Side-chain replacements in a nanobody directed at a putative LexA family regulator

The surface covered by the binder consists of a helix near the N-terminus of the target and the loops beside it. The target is a putative LexA family transcriptional regulator from unclassified Caudoviricetes, and the sequence used may be a single domain of it. The binder is a nanobody with three binding loops, CDR1 to CDR3. All structures and binding outcomes here are computational predictions, and none has been measured experimentally.

Target sequence: MQELTQSQQIVLDAIVLLWERQGYPPTQYEIAAETKKSPQATYFTIGILHKKGYIEKHKHKARSIRVMHTNGSENE

Starting nanobody: QVQLQESGGGLVQPGGSLRLSCTASESILKNNIMGWYRQISGKERELVARIGGSGITTDYSDSVKGRFTITRDNTKNTVYLQMNSLKRGDTAVYYCNALGIRRGELYRIWGQGTQVTVSS

This is the structural model for those sequences.
């Protein structure tokens, strides 16, 4: 399991909180607003979370960000 | 598989203090939102405090602001609730909770609860 930096963990926290509040995964703009960071920085961090295995995403699809595991394991 | 173990509950006089601890059996606390909920007899379980995996994002119910502090120590897989200036109305079973995502779905893990009783 790859470790997250504090900035990366803040973004993951925001994704989970927003998902819990609204009942579906947030957009990158909703995440940026929650963390008070630029959309560009947020997009970059989402890419890192994807590479580390915490989220799944599909380019060119709205609301395609899905957190797979908060603990870094796809298998439980 | 992952389990939460609460400790630190007990009897205390009004105005006293207690520190609750919640330790995860695995590193689940590292990336999850952790929190404390309580159930006052005759009421539904309610949020007390929660803290993000970053250790920075915190949220408190209005009834405990200024009196309770949530913290976490990821090196010990433990989250703490420091409860100061306790009132009789704080008497409840306190539950530790982890909020996360597994296989793309929200999930919660609950501890078994620890009794806090504020009485003279």
């Amino acid at each position: 399991m790859q470790e997250l930096t504090q900035s990366q963990q803040i973004v993951l926290d925001a994704i989970v909180l927003l998902w819990e509040r609204q009942g579906y995964p947030p957009t990158q703009y909703e995440i940026a607003a929650e963390t008070k960071k630029s959309p560009q920085a947020t997009y970059f961090t989402i890419g890192i979370l994807h590479k580390k295995g915490y989220i799944e995403k599909h380019k060119h699809k709205a609301r395609s960000i899905r957190v797979m595991h908060t603990n870094g394991s796809e298998n439980e | 598989q992952v389990q939460l173990q609460e400790s630190g509950g007990g009897l205390v006089q009004p105005g006293g203090s207690l520190r609750l601890s919640c330790t995860a059996s695995e590193s689940i606390l590292k990336n999850n939102i952790m929190g404390w909920y309580r159930q006052i007899s005759g009421k539904e379980r309610e949020l007390v405090a929660r803290i993000g995996g970053s250790g920075i994002t915190t949220d408190y119910s209005d009834s405990v602001k200024g009196r309770f502090t949530i913290t976490r120590d990821n090196t010990k897989n433990t989250v703490y609730l420091q409860m100061n200036s306790l009132k009789r109305g704080d008497t409840a079973v306190y539950y530790c909770n982890a909020l996360g995502i597994r296989r793309g779905e929200l999930y919660r893990i609950w501890g078994q609860g620890t009794q806090v009783t504020v009485s003279s």

Residues are numbered sequentially along each chain, without an antibody numbering scheme. Every replacement is in the binder. Each design is built on and compared with the reference, the best design up to that point, which is initially the starting nanobody.

1. Ile33Leu is predicted to bind better. This CDR1 side chain lies against Asp13, Val16 and Leu17 of the target helix both before and after, while binder Arg108 settles more closely against target Glu20. Both isomers suit a largely hydrophobic patch, and the contacts do not clearly explain the gain. This design becomes the reference.

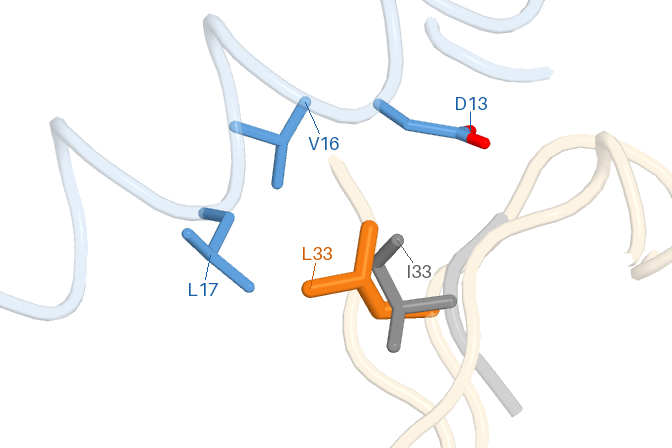
Ile33Leu beside target Asp13, Val16 and Leu17, with the old side chain in gray, the new one in orange and target residues in blue. These views use one predicted model apiece and draw its polar contacts as dashes; the description keeps to bonds found in a majority of the models.

2. With Gly52Phe/Arg103Tyr, modelled binding deteriorates sharply. In CDR2, Phe52 rests on target Asp13 and Leu17, where glycine only grazed Asp13. In CDR3, Tyr103 retains the backbone hydrogen bond to target Met68 and adds contact with His69. However, CDR1 loses hydrogen bonds to target Thr70 and Asn71, suggesting that the added bulk disturbs the fit elsewhere.

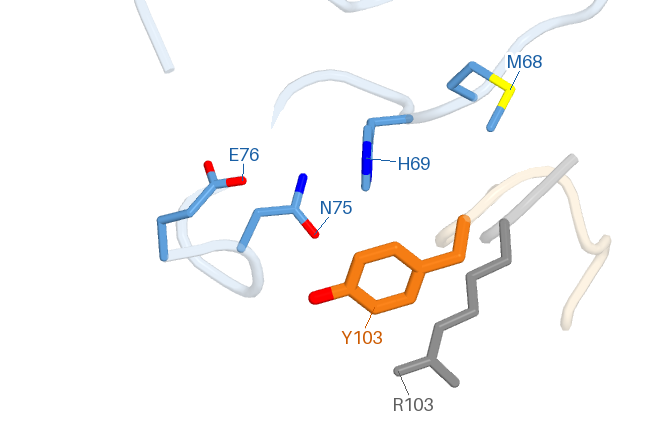
Arg103Tyr with target Met68, His69, Asn75 and Glu76.

3. Relative to the reference, Ile28Val/Asn31Lys/Ser54His/Asp59Glu is predicted to bind worse. Lys31 gains a salt bridge to target Glu3 and Glu59 keeps one to Arg21, but Val28 loses a backbone hydrogen bond to Asn71. His54 touches only target Gln9, surrendering serine's contact with Ile10 and hydrogen bonds to Asp13, and binder Thr57 also releases Asp13. The weakened hold on this aspartate is a plausible cause.

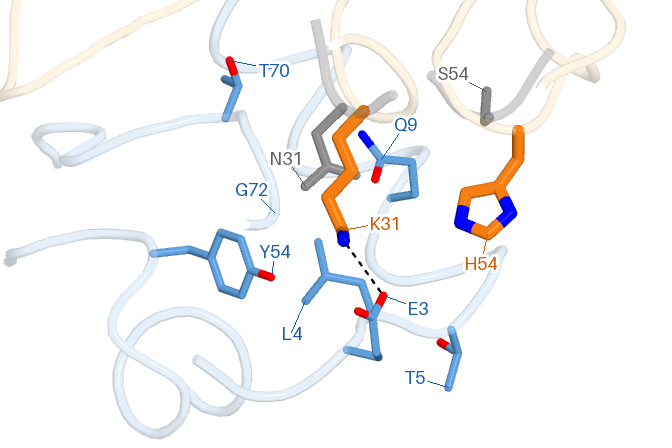
Asn31Lys and Ser54His among target Glu3, Leu4, Gln9, Tyr54 and Thr70.

4. Thr57Lys lowers the expected affinity. The threonine hydroxyl in CDR2 hydrogen-bonds to target Asp13, whereas the longer lysine lies against Ile10 and forms no salt bridge with the aspartate. The bridge from binder Arg50 to target Glu20 also disappears. A short hydrogen-bond donor seems to serve better here than a positive charge on a long chain.

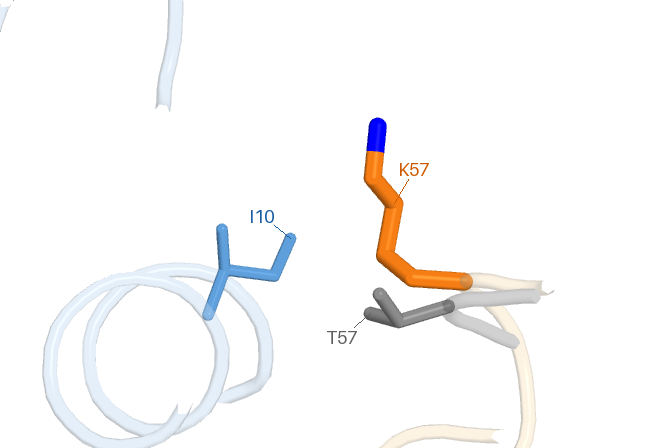
Thr57Lys near target Ile10, with the old binder superimposed on the new pose.

5. For Leu29Val/Leu33Val/Thr58Ile/Arg103Gly, the prediction is much stronger binding. Val33 keeps target Val16 and Leu17 but withdraws from Asp13, Gly103 gives up the backbone bond to Met68, and neither Val29 nor Ile58 makes lasting contact. Binder Asn31 loses its bond to target Thr70 while gaining a hydrogen bond to Gln9 and contact with Tyr54, and binder Ser54 adds a backbone bond to Gln6. The binder may be better seated on the helix, although no single replacement can be credited. All four pass into the new reference.

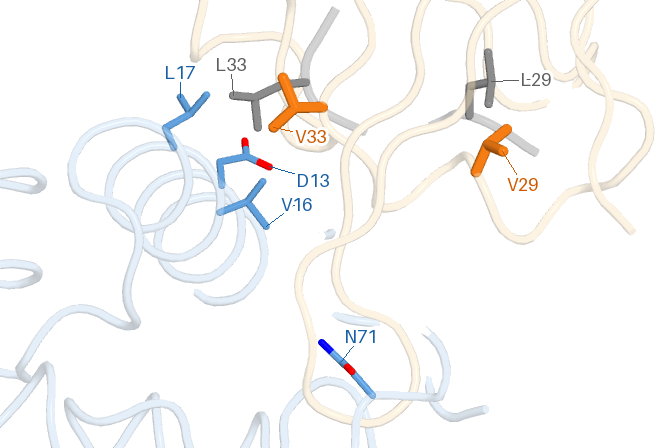
Leu33Val and Leu29Val with target Asp13, Val16, Leu17 and Asn71.

6. Ser54Gly/Leu99Val is predicted to bind far worse. Gly54 preserves the backbone bonds to target Gln6 and Asp13, but lacks the hydroxyl that bound Asp13 and no longer touches Gln9 or Ile10. In CDR3, Val99 scarcely reaches the helix, where leucine covered Val16 and Glu20. The binder moves and its Lys30 loses a salt bridge to target Glu3. Both side chains may simply be too short.

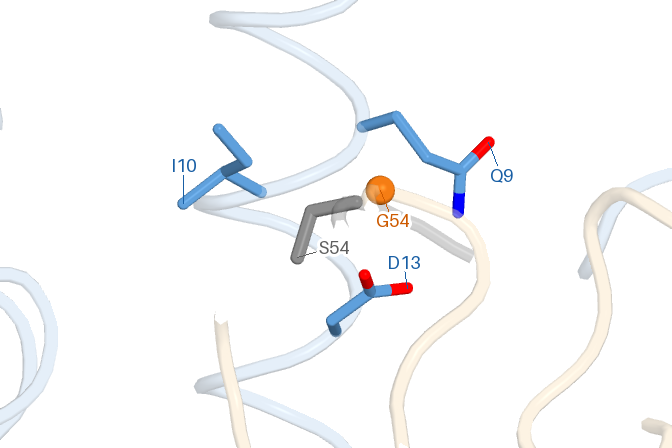
Ser54Gly with target Gln9, Ile10 and Asp13, the old binder overlaid on the new pose.

7. With Arg50Leu/Gly53Pro/Asp59Leu/Leu99Ser, computed binding falls steeply. Both new leucines contact target Leu17 and Arg21, but the salt bridge from position 50 to Glu20 is gone. Proline has no amide hydrogen, and the backbone bond from position 53 to Asp13 is lost. Ser99 hydrogen-bonds to Glu20 but abandons Val16. The binder is displaced, and the new contacts apparently fail to repay these losses.

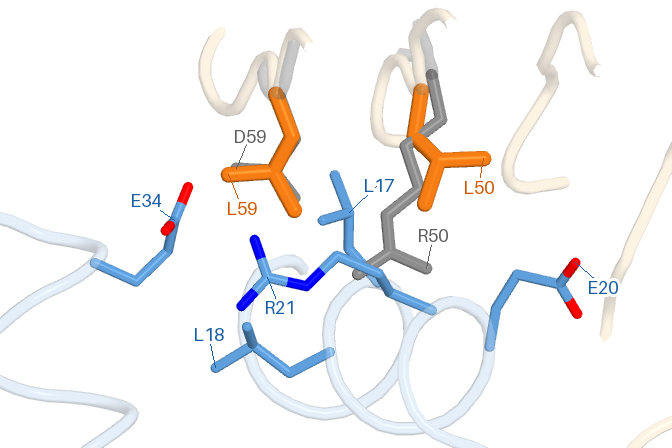
Arg50Leu and Asp59Leu near target Leu17, Glu20 and Arg21, with the old binder superimposed on the new pose.

8. Compared with the reference, Leu106Tyr is expected to bind worse. The CDR3 leucine fits against target Val16, Trp19 and Glu20, whereas tyrosine only brushes the last two. The binder repositions, and its Thr57 loses the bond to target Asp13. A branched aliphatic side chain seems to match this patch better than a larger, rigid ring.

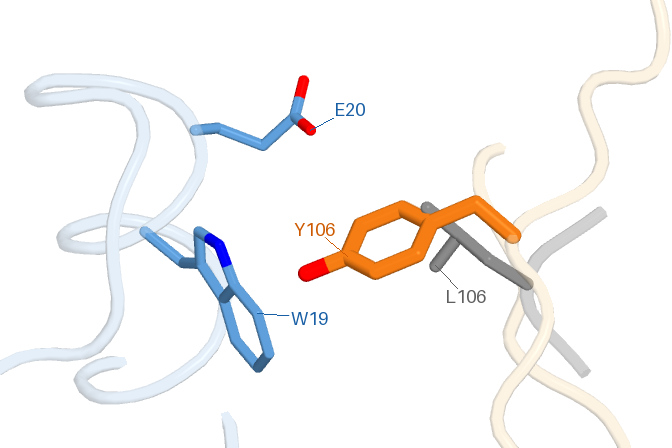
Leu106Tyr beside target Trp19 and Glu20, the old binder overlaid on the new pose.

9. Val33Tyr/Ile56Tyr/Leu99Val/Leu106Met greatly reduces the predicted affinity. Tyr33 adds a hydrogen bond to the backbone of target Asp13, and Tyr56 extends from Ile10 to Gln6. In CDR3, however, Val99 and Met106 both leave Val16, and Met106 also leaves Trp19. The binder sits differently, and the loss of hydrophobic cover probably outweighs what the tyrosines add.

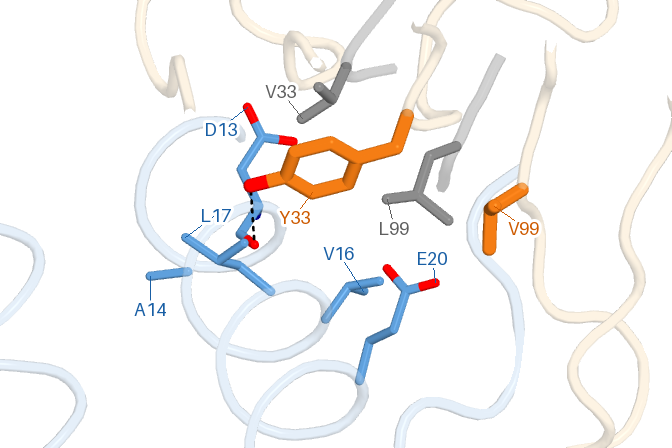
Val33Tyr and Leu99Val with target Asp13, Val16, Leu17 and Glu20.

10. For Gly103Arg/Leu106Gly, the modelled result is weaker binding. The restored arginine recovers the backbone bond to target Met68 and engages His69, but Gly106 vacates Val16, Trp19 and Glu20. As the binder moves, its Asn31 releases target Gln9 and Tyr54. Contact with the loop seems a poor exchange for contact with the helix.

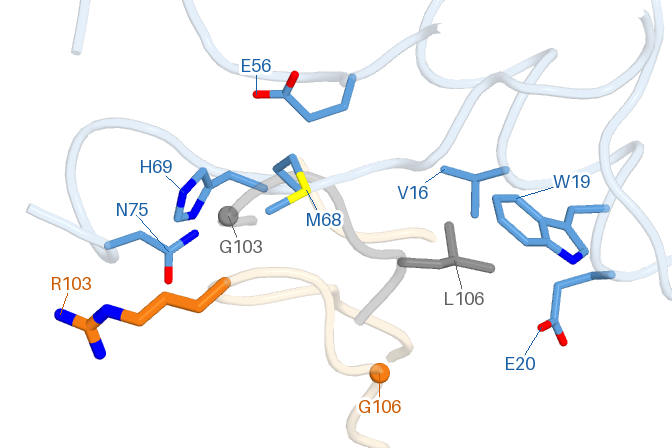
Gly103Arg and Leu106Gly with target Val16, Trp19, Glu20, Met68 and His69.

11. Val33Ala/Ser54Gly is predicted to bind much worse. Ala33 leaves target Val16 and hardly reaches Leu17, while Gly54 retains only its backbone bond to Asp13. The binder changes position and its Thr57 also detaches from Asp13. Trimming both side chains probably leaves too little to grip the helix, though their shares cannot be separated.

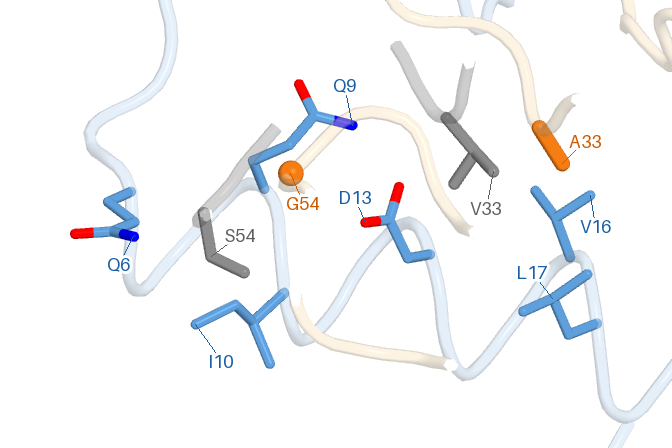
Ser54Gly and Val33Ala along target Gln6, Gln9, Ile10, Asp13, Val16 and Leu17.

12. With Arg50Val/Arg108Tyr, computed binding deteriorates. Both arginines formed salt bridges with target Glu20. Tyr108 substitutes a neutral hydrogen bond, and Val50 makes only marginal contact with Leu17. Removing the repulsion between binder Arg50 and target Arg21 apparently does not compensate for leaving the glutamate without either charged partner.

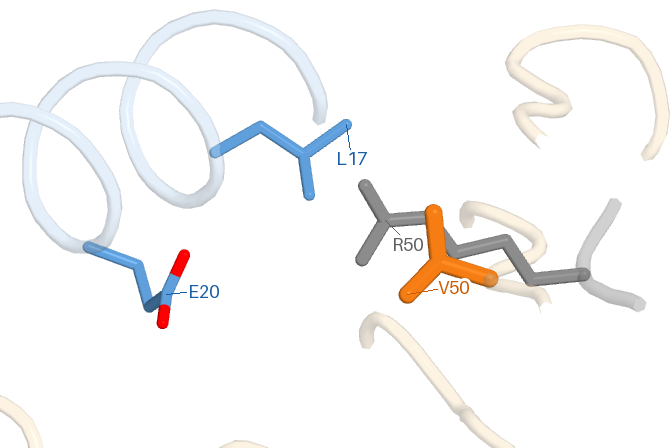
Arg50Val with target Leu17 and Glu20.

13. Relative to the reference, Asn32Trp/Tyr107Arg is expected to bind better. Neither position, in CDR1 and CDR3 respectively, contacts the target consistently before or after. Binder Arg50 no longer lies close to the like charge of target Arg21, which may help, but direct contacts do not explain the result. Both replacements are carried forward in the new reference.

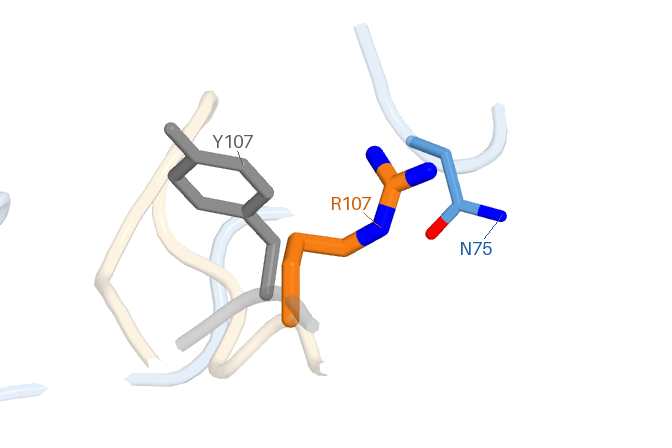
Tyr107Arg with target Asn75.

14. Ile56Leu leaves the predicted affinity about the same. The CDR2 side chain exchanges contact with target Ile10 for contact with Gln6, and binder Ser54 loses its backbone bond to Gln6. This end of the helix appears to accept either isomer. The reference keeps isoleucine.

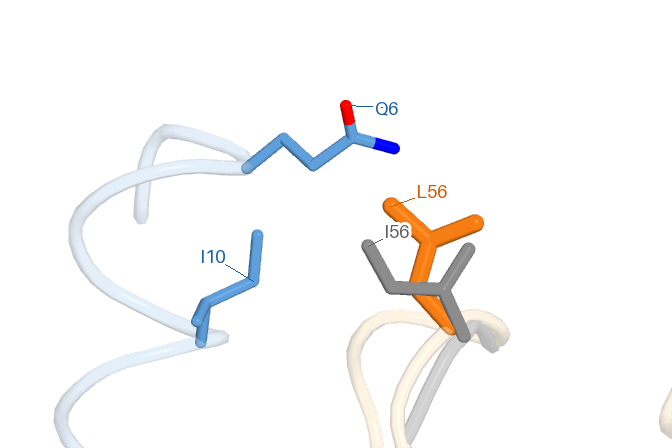
Ile56Leu with target Gln6 and Ile10.

15. For Asp59Glu, modelled binding is essentially unchanged. The aspartate only skims target Leu17, and the glutamate has no persistent partner. Such indifference is reasonable for a peripheral residue that keeps its charge, and the reference stands.

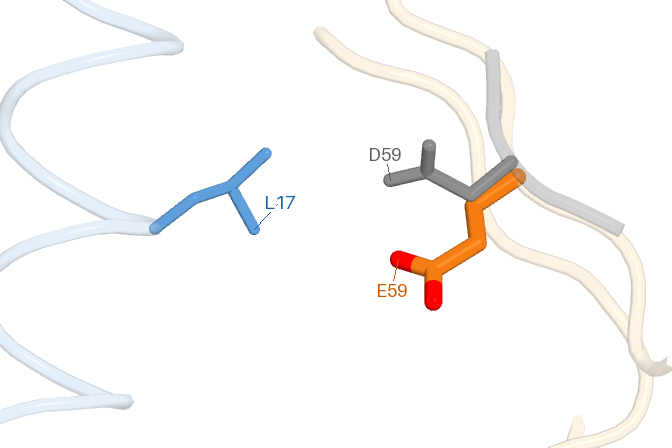
Asp59Glu with target Leu17.

16. Ser54Arg/Arg108Phe is predicted to bind far worse. Arg54 reaches the backbone of target Leu4 and lies along Gln6 and Gln9, but forfeits serine's bonds to Asp13 despite its positive charge. Phe108 touches target Glu20 without being able to form a salt bridge. Both acidic residues of the helix thus lose a partner, which probably accounts for the decline.

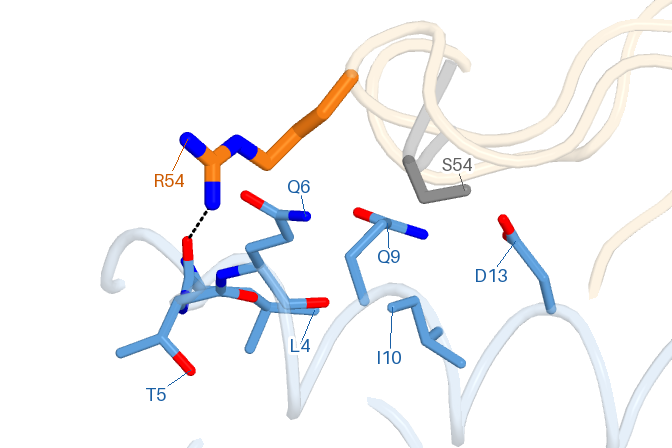
Ser54Arg among target Leu4, Gln6, Gln9, Ile10 and Asp13.

17. With Ile28Pro/Asn31Tyr/Thr57Tyr/Arg108Tyr, computed binding declines. Pro28 loses target Met1. Tyr31 spreads over target Leu4, Gln9 and Tyr54, and Tyr57 over Ile10, Asp13, Leu17 and Glu34, but they give up side-chain hydrogen bonds to Gln9 and Asp13 respectively. Tyr108 again trades the Glu20 salt bridge for a hydrogen bond. Broader aromatic contact seems not to replace these specific polar pairings.

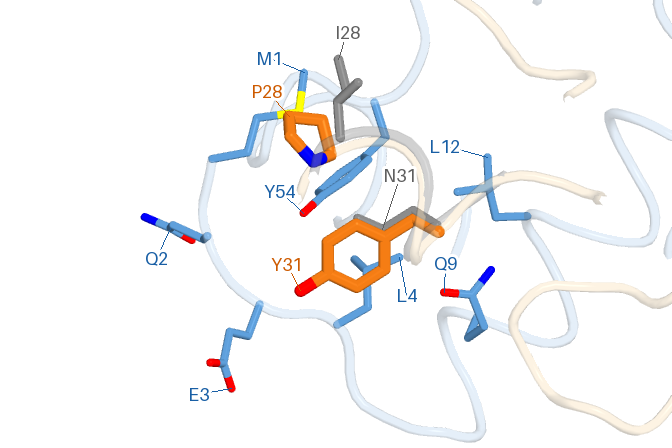
Asn31Tyr and Ile28Pro near target Met1, Glu3, Leu4, Gln9 and Tyr54.

18. Against the reference, Val29Leu/Trp32Asn is expected to bind worse. Both CDR1 positions revert to their starting residues, and neither holds the target in either form. Binder Arg50 again approaches target Arg21, mirroring design 13. An indirect effect on loop shape or charge placement is possible, but the contacts do not establish it.

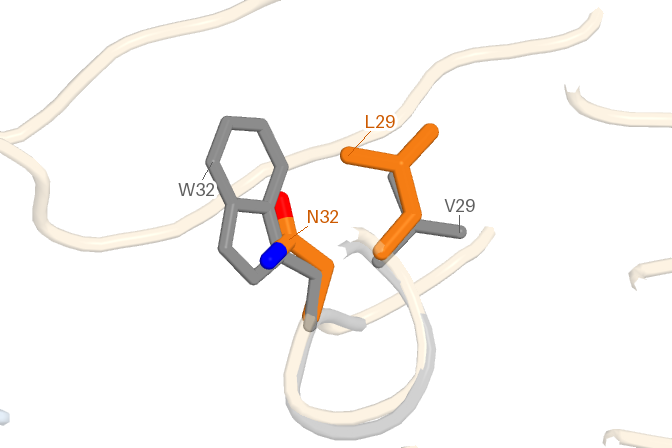
Val29Leu and Trp32Asn, with no target residue near enough to be drawn.

19. Gly52Ser/Gly103Asp makes little difference to the predicted affinity. Ser52 gains a hydrogen bond to target Asp13 as binder Thr57 loses its own, so one hydroxyl seems to stand in for another. Asp103 stays clear of the target, and binder Arg50 loses contact with Leu17. The reference is retained.

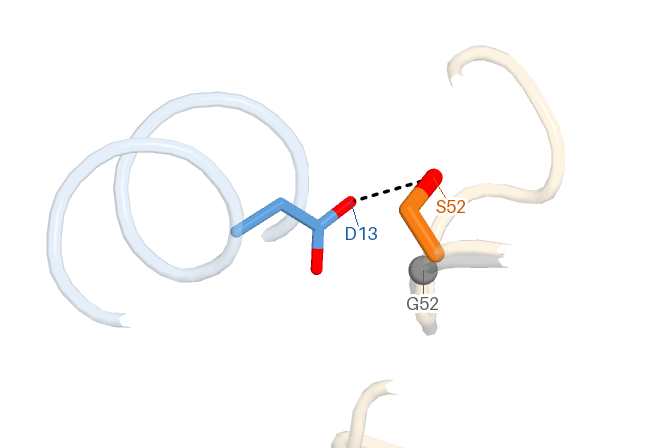
Gly52Ser beside target Asp13.

The best design overall is design 13, which carries Leu29Val/Asn32Trp/Ile33Val/Thr58Ile/Arg103Gly/Tyr107Arg relative to the start. It is predicted to bind far better than the starting nanobody, and its interface is modelled with confidence.

Final nanobody: QVQLQESGGGLVQPGGSLRLSCTASESIVKNWVMGWYRQISGKERELVARIGGSGITIDYSDSVKGRFTITRDNTKNTVYLQMNSLKRGDTAVYYCNALGIRGGELRRIWGQGTQVTVSS

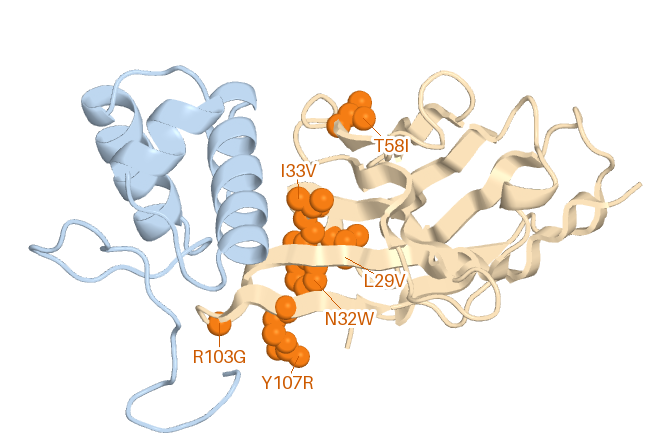
The final complex, with the target in pale blue, the binder in pale orange and the side chains that differ from the start as orange spheres.

The predictions favor a binder that matches the alternating polar and hydrophobic character of the target helix. Target Asp13 is best met by short hydrogen-bond donors, namely binder Ser54 and Thr57 and the backbone of Gly53. Target Val16, Leu17 and Trp19 call for medium-sized aliphatic side chains, supplied by binder Val33, Leu99, Ile101 and Leu106. Target Glu20 is paired with the positive charges of binder Arg50 and Arg108. At the margin, binder Lys30 bridges to target Glu3, Asn31 hydrogen-bonds to Gln9, and position 56 accepts isoleucine or leucine. Binder Val29, Trp32, Ile58 and Arg107 accompany the predicted gains without lasting contact, and their individual roles remain unresolved.

The predictions disfavor lysine at binder position 57 and tyrosine at 106, each tested alone. Evidence from combined replacements also argues against exchanging Ser54 for glycine or a bulky residue, shortening Leu99 or Leu106, reducing position 33 to alanine, and removing the arginines facing target Glu20. Added contact area is not favored when it costs these interactions with the helix.